Biochemist: How does a binder grip a surface where amides and hydroxyls, which water already satisfies, mingle with small hydrophobic patches? That is the problem on this fimbrial protein from Gammaproteobacteria.

The target is: MSNFKKSAFIIALASSAFISQAFAADEGNGRIHFTGTVINAPCSIAPNSTDISVDLGQVANKVLETGNKYSQNVQYSIDLQDCDLTEQTAGSVTYPAMSKVSVTFGGVSDATSPALLANTGSAGGAGIRLIDTNGALLKVGDTGADVNLVTGPNQIVFAARVEATGAPVTTGTIVSQATYALNYK

The starting 92-residue minibinder is: MENIEAIIIDENENGRKVVIRAKVGDYIFAATYFEPKDKEEASPMLSFSYYSIKEREWYLERLPKEVKNIEDIKKILEEKGKETLKELEENQ

In silico complex, binder last:
Amino acid sequence: MSNFKKSAFIIALASSAFISQAFAADEGNGRIHFTGTVINAPCSIAPNSTDISVDLGQVANKVLETGNKYSQNVQYSIDLQDCDLTEQTAGSVTYPAMSKVSVTFGGVSDATSPALLANTGSAGGAGIRLIDTNGALLKVGDTGADVNLVTGPNQIVFAARVEATGAPVTTGTIVSQATYALNYK
Amino acid sequence: MENIEAIIIDENENGRKVVIRAKVGDYIFAATYFEPKDKEEASPMLSFSYYSIKEREWYLERLPKEVKNIEDIKKILEEKGKETLKELEENQ
Repeated sequence: MSNFKKSAFIIALASSAFISQAFAADEGNGRIHFTGTVINAPCSIAPNSTDISVDLGQVANKVLETGNKYSQNVQYSIDLQDCDLTEQTAGSVTYPAMSKVSVTFGGVSDATSPALLANTGSAGGAGIRLIDTNGALLKVGDTGADVNLVTGPNQIVFAARVEATGAPVTTGTIVSQATYALNYK
Repeated sequence: MENIEAIIIDENENGRKVVIRAKVGDYIFAATYFEPKDKEEASPMLSFSYYSIKEREWYLERLPKEVKNIEDIKKILEEKGKETLKELEENQ
């Protein structure tokens, strides 16, 4: 009978739920999901930088075949906010003051030109070049140069472009993804 | 722009980067310019951006303008900043 007493308590909770559902169903209802993280870092990543979309536009196949072998650069940013450059303590751990950040980019390399991000779209002979904030050409997996931070909001501006891989160029779509990781110091 | 809070110049083997940042009211405006060392390998890049303190968001606009010196960057930041403030005030 002790197990029945525990079951009776569960039944009482279910009764409360029935009342709430009845009213919501008659007049429309829905769910809102909230997600996020609390991190131990000097800056927060702005919500619009947790999943960045970059439209590389159009590039003529002749530019990749016989021209410069790459498109124009397209700028994008990683947005940081609430940067606190002072020494921090979390629980019993003290973190030193940090005033610089670098970014490591990851992703799938092109089979012909491994420095480039692979294109999973229908275009052939094209990959994506990552370009660091200081104009350096990055290979997939590279860490960019250090960037000085200021207290409060910061923005790190990068670029990307379409590059010829050396394989035969065919027209089609460009689709690719990269990951990024922040390195504070 | 008279409310400049930072001018950051970074120069290396790939080129020169200039960031000019100014705070005006509820906004932080910035211009980011990159001048490549090898202009046959890359083109200069210029962007204008602003941070809305109230919305806690950055916005970026790519600019096709060429720049000859830091004073051109300051002028562009001032012109774009004033234009952007006018547009934001009309929409708020």

Structural biologist: Every structure and binding effect here is predicted; none is measured. Each mutant is compared with the template, meaning the best design so far, and only improvements carry forward.

Biochemist: Binder S49, on strand 4, hydrogen-bonds to target Q155. Would S49T give me a better binder?

Structural biologist: No, it is predicted to be worse. No reliable bound arrangement emerges, so I can only suggest that threonine's extra methyl fits poorly.

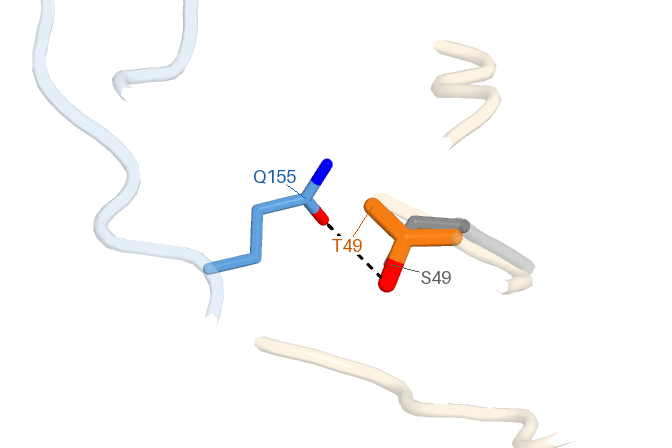
S49T beside target Q155, with the old side chain gray, the new one orange and the target's residues blue. These views use one predicted model apiece and draw its polar contacts as dashes; the discussion ignores those that don't recur across predictions.

Biochemist: On that strand, M45 rests against target N73, Q75 and A159. What is the net effect of M45N?

Structural biologist: A predicted loss in binding. The mutant's placement is uncertain, but short, polar asparagine probably cannot replace methionine's long nonpolar reach.

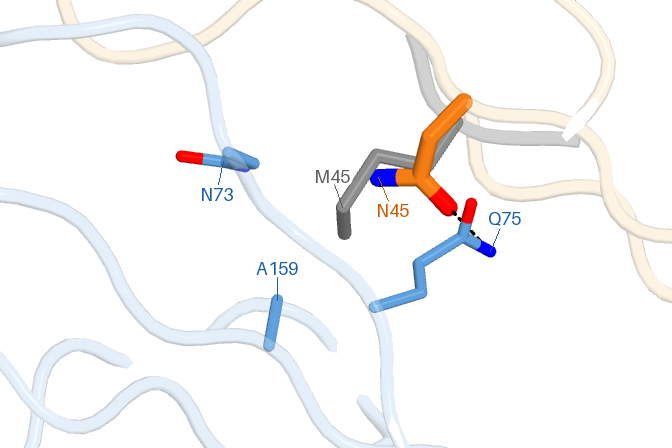
M45N with target N73, Q75 and A159.

Biochemist: F34, on binder strand 3, lies against target loop residues N134 and G135. How does F34I affect recognition?

Structural biologist: Predicted recognition improves greatly, and this becomes the template. Isoleucine contacts target T133 and N134. Binder D10 and N12 gain hydrogen bonds to target N148 and N134 respectively, though some other contacts go. A more compact hydrophobic side chain may let the surfaces settle together.

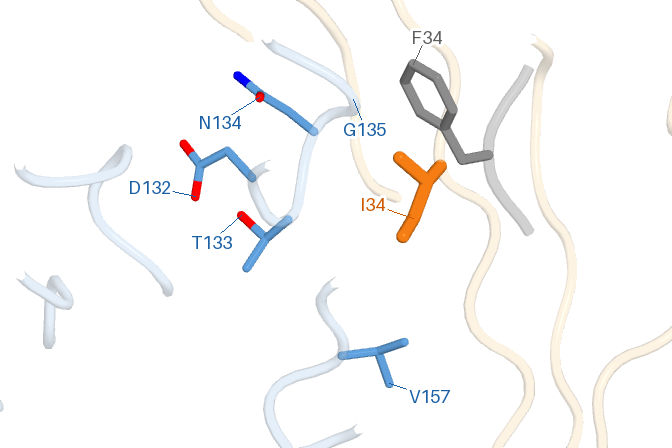
F34I with target T133, N134, G135 and V157.

Biochemist: R62, on binder strand 5, touches target V74 and Q75, hydrogen-bonding to the latter's backbone. If the template acquires R62Q, which way does binding move?

Structural biologist: Probably nowhere; the prediction stays flat. Glutamine bonds to the backbone of target N73 and Q75, suggesting that a neutral donor can do the job.

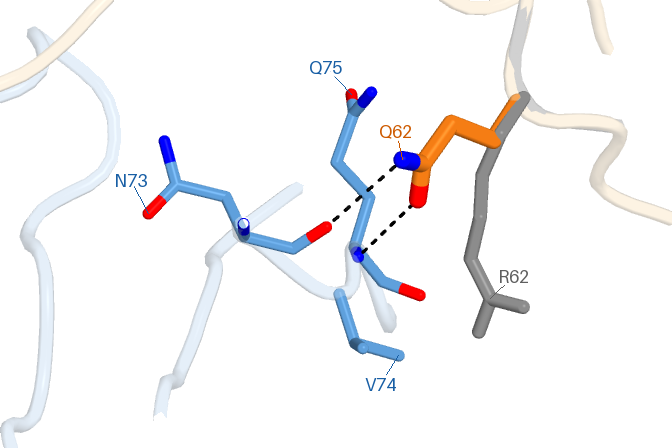
R62Q with target N73, V74 and Q75.

Biochemist: E35, on binder strand 3, only grazes target N134. Does E35L leave binding better or worse?

Structural biologist: Worse, as modelled. Leucine is just as marginal at the interface, while binder L60 shifts from target V157 to Y76. These contacts do not clearly explain the loss.

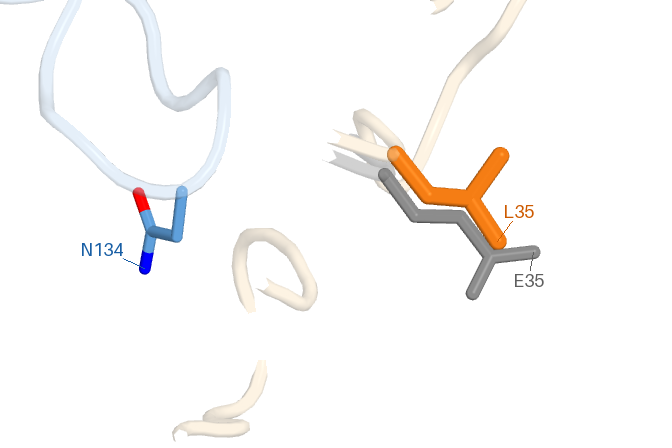
E35L near target N134.

Biochemist: Binder loop residue N14 sits against target A136. Would ordering N14D get me a better binder?

Structural biologist: No, an equivalent one is predicted. Aspartate keeps that contact, so a similar shape with a negative charge seems tolerated.

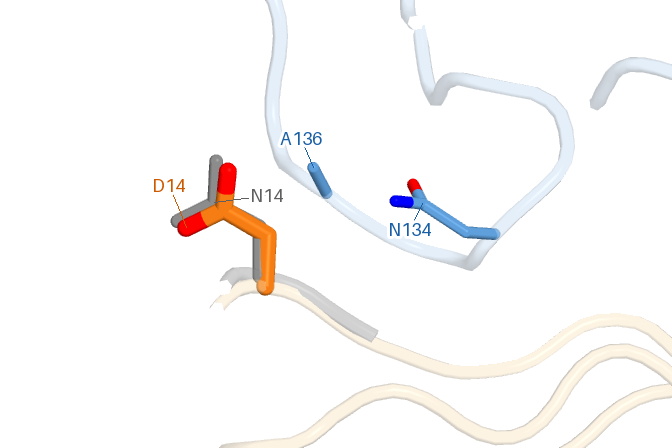
N14D with target N134 and A136.

Biochemist: Back to binder M45, against target N73, Q75 and A159. What is the net result of M45F?

Structural biologist: A large loss in computed binding. The ring keeps target Q75 and A159 but trades N73 for I131, and binder K17 leaves target T133. Taken with asparagine, this suggests that methionine's flexible shape matters alongside its hydrophobicity.

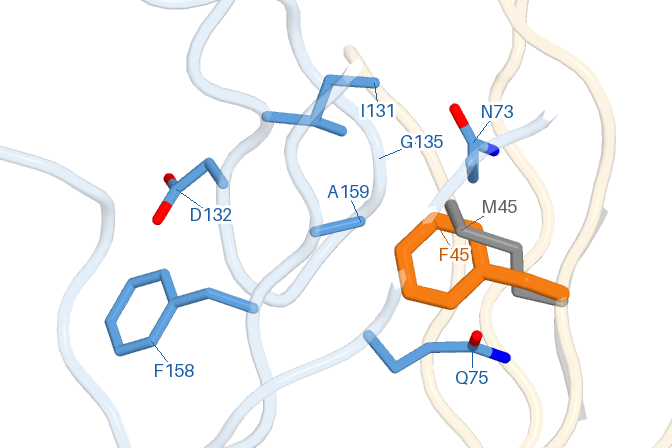
M45F with target N73, Q75, I131 and A159.

Biochemist: And binder N14, beside target A136: what does N14K do to recognition?

Structural biologist: Recognition is predicted to improve, so the template now carries F34I and N14K. Lysine still touches target A136, leaving the gain unexplained by contacts. Its positive charge or length may help, though aspartate's lack of effect argues against a simple charge rule.

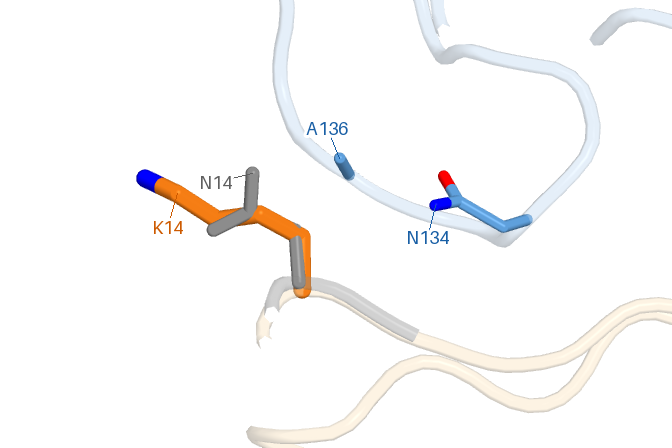
N14K with target N134 and A136.

Biochemist: K17, on binder strand 2, leans on target T133. Where would K17R move binding?

Structural biologist: Upward, by the prediction, and the substitution joins the template. Arginine contacts target T133 and V147 and hydrogen-bonds to T133 and the Q155 backbone. Its broad guanidinium group plausibly bridges loop and strand better than lysine's amine. Binder I8 also gains contact with target V150.

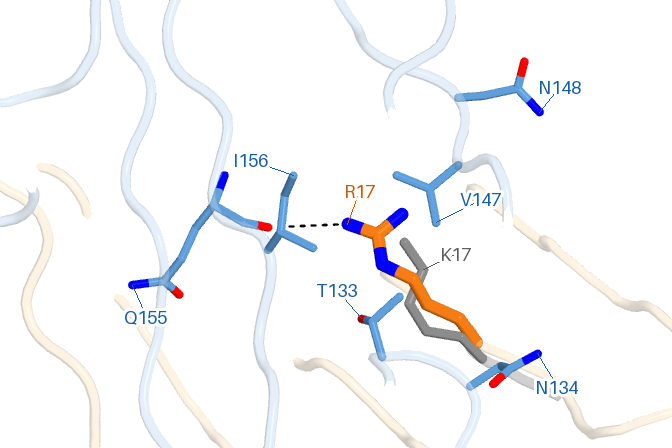
K17R with target T133, V147 and Q155.

Biochemist: Binder I34 now nestles against target T133, N134 and V157. Is I34W better or worse?

Structural biologist: Far worse in predicted binding. Tryptophan reaches additional target residues, including Q75, F158 and A159, but hydrogen bonds disappear from binder R16 to target N134, and from binder L46 and R62 to target Q75. Like phenylalanine, it may be too bulky for close seating.

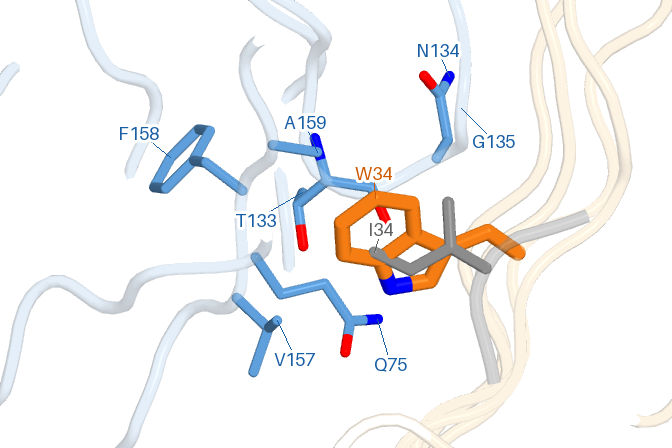
I34W with target Q75, T133, N134, V157, F158 and A159.

Biochemist: Binder S49 still bonds to target Q155. Would S49R make a better binder?

Structural biologist: No, a much worse one is expected. Arginine hydrogen-bonds to target S77 and Q155, but binder W58 and R62 lose their bonds to the target backbone. Together with threonine, that points to limited room.

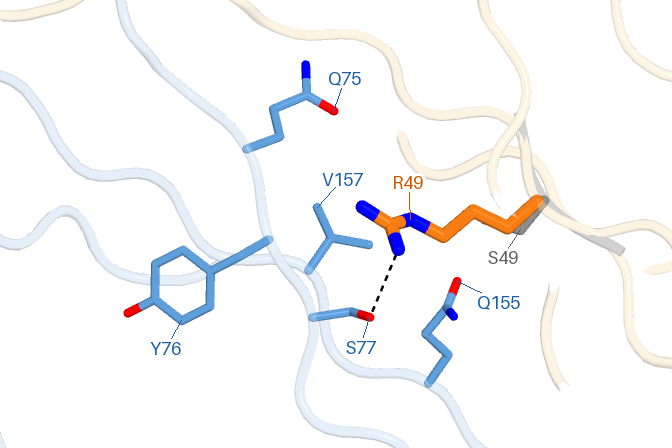
S49R with target Q75, S77 and Q155.

Biochemist: S47, on binder strand 4, just brushes target Q75 and V157. What is the overall effect of S47K?

Structural biologist: A large predicted loss. Lysine lies against target V157, while binder L46 and W58 lose hydrogen bonds to target Q75 and N154 respectively. A long, charged side chain is probably hard to accommodate beside that valine.

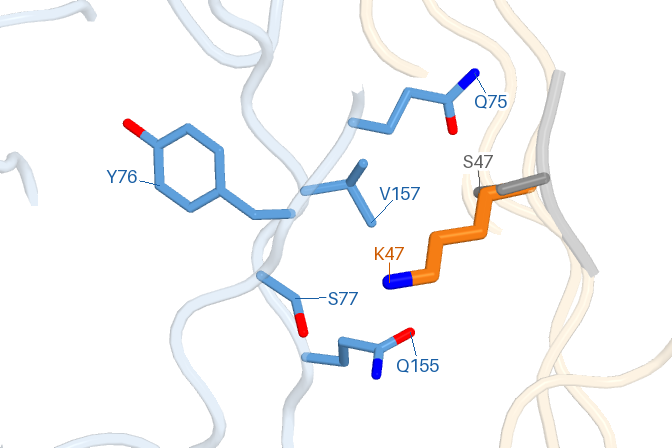
S47K with target Q75 and V157.

Biochemist: I8, on binder strand 1, contacts target V150. How does recognition respond to I8V?

Structural biologist: It looks essentially the same in the prediction. Valine touches target N148 instead, so this position seems to tolerate a slightly smaller aliphatic group.

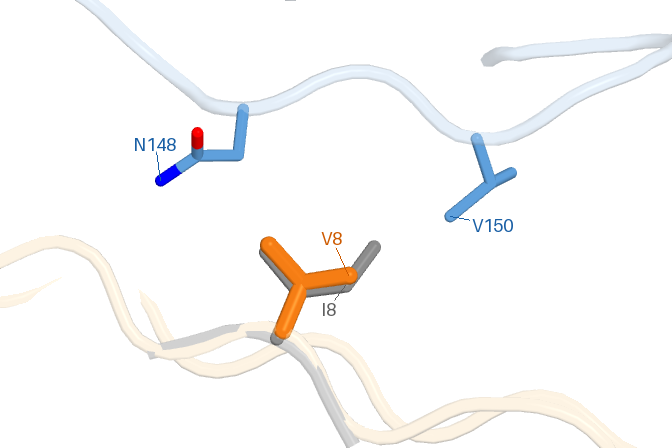
I8V with target N148 and V150.

Biochemist: Binder loop residue E41 touches target L137, and its backbone hydrogen-bonds to target R161. Which direction would binding take with E41Y?

Structural biologist: Computed binding stays level. Tyrosine moves to target A136, and binder A42 gains contact with target I131 and a backbone bond to G135. Binder R16, R17 and E40 lose hydrogen bonds, so the changes may cancel.

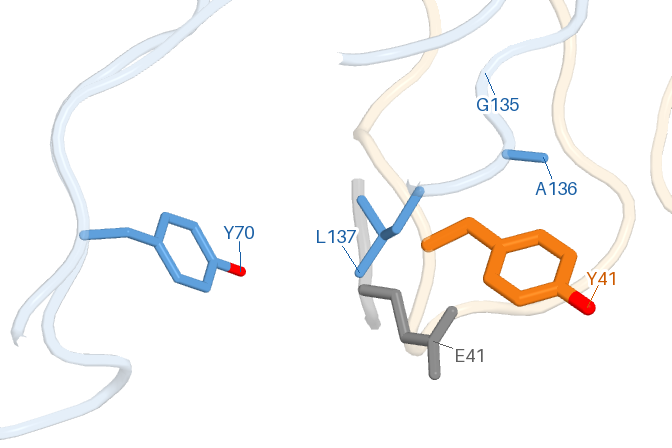
E41Y with target Y70, G135, A136 and L137.

Biochemist: From the same glutamate, with its contacts to target L137 and R161, is E41F better or worse?

Structural biologist: Neither; predicted binding is about equal. Phenylalanine also meets target A136, with the same exchanges elsewhere, suggesting that tyrosine's hydroxyl contributes little.

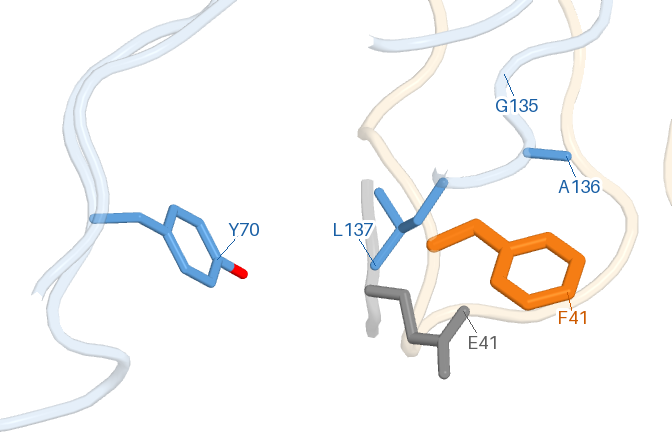
E41F with target Y70, G135, A136 and L137.

Biochemist: Which design ranks highest overall?

Structural biologist: The one carrying F34I, N14K and K17R, confidently modelled and predicted to bind far better than the start: MENIEAIIIDENEKGRRVVIRAKVGDYIFAATYIEPKDKEEASPMLSFSYYSIKEREWYLERLPKEVKNIEDIKKILEEKGKETLKELEENQ

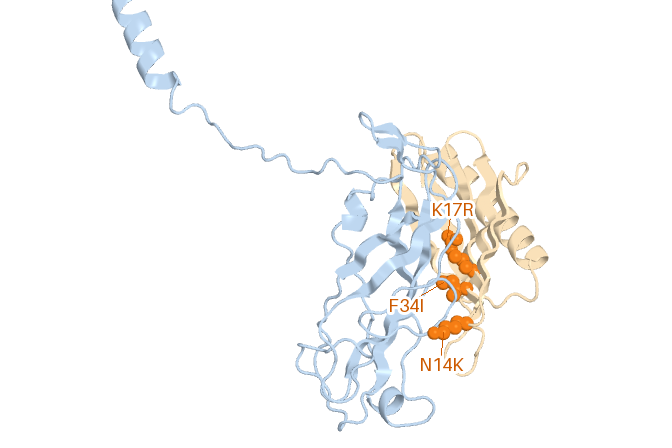
The final complex, with the target pale blue, the binder pale orange and the side chains from F34I, N14K and K17R as orange spheres.

Biochemist: So what does this target want from a binder?

Structural biologist: The predictions favor compact, aliphatic isoleucine at binder position 34, arginine at 17 to link target T133 with the Q155 backbone, and lysine at 14. On strand 4, they favor flexible methionine at 45 and small serines at 47 and 49. Glutamate beats leucine at 35 for unclear reasons, while 8, 41 and 62 tolerate the substitutions tried. Binder W58 against target P153 through Q155, and the salt bridge from binder R56 to target D82, also form part of the modelled interface, though neither is varied.

The predictions disfavor aromatic rings at 34 and 45, a short polar residue at 45, and long cations at 47 and 49, where 49 resists even threonine. Extra contacts from a bigger side chain seem a poor bargain in this central region when they cost the surrounding hydrogen bonds.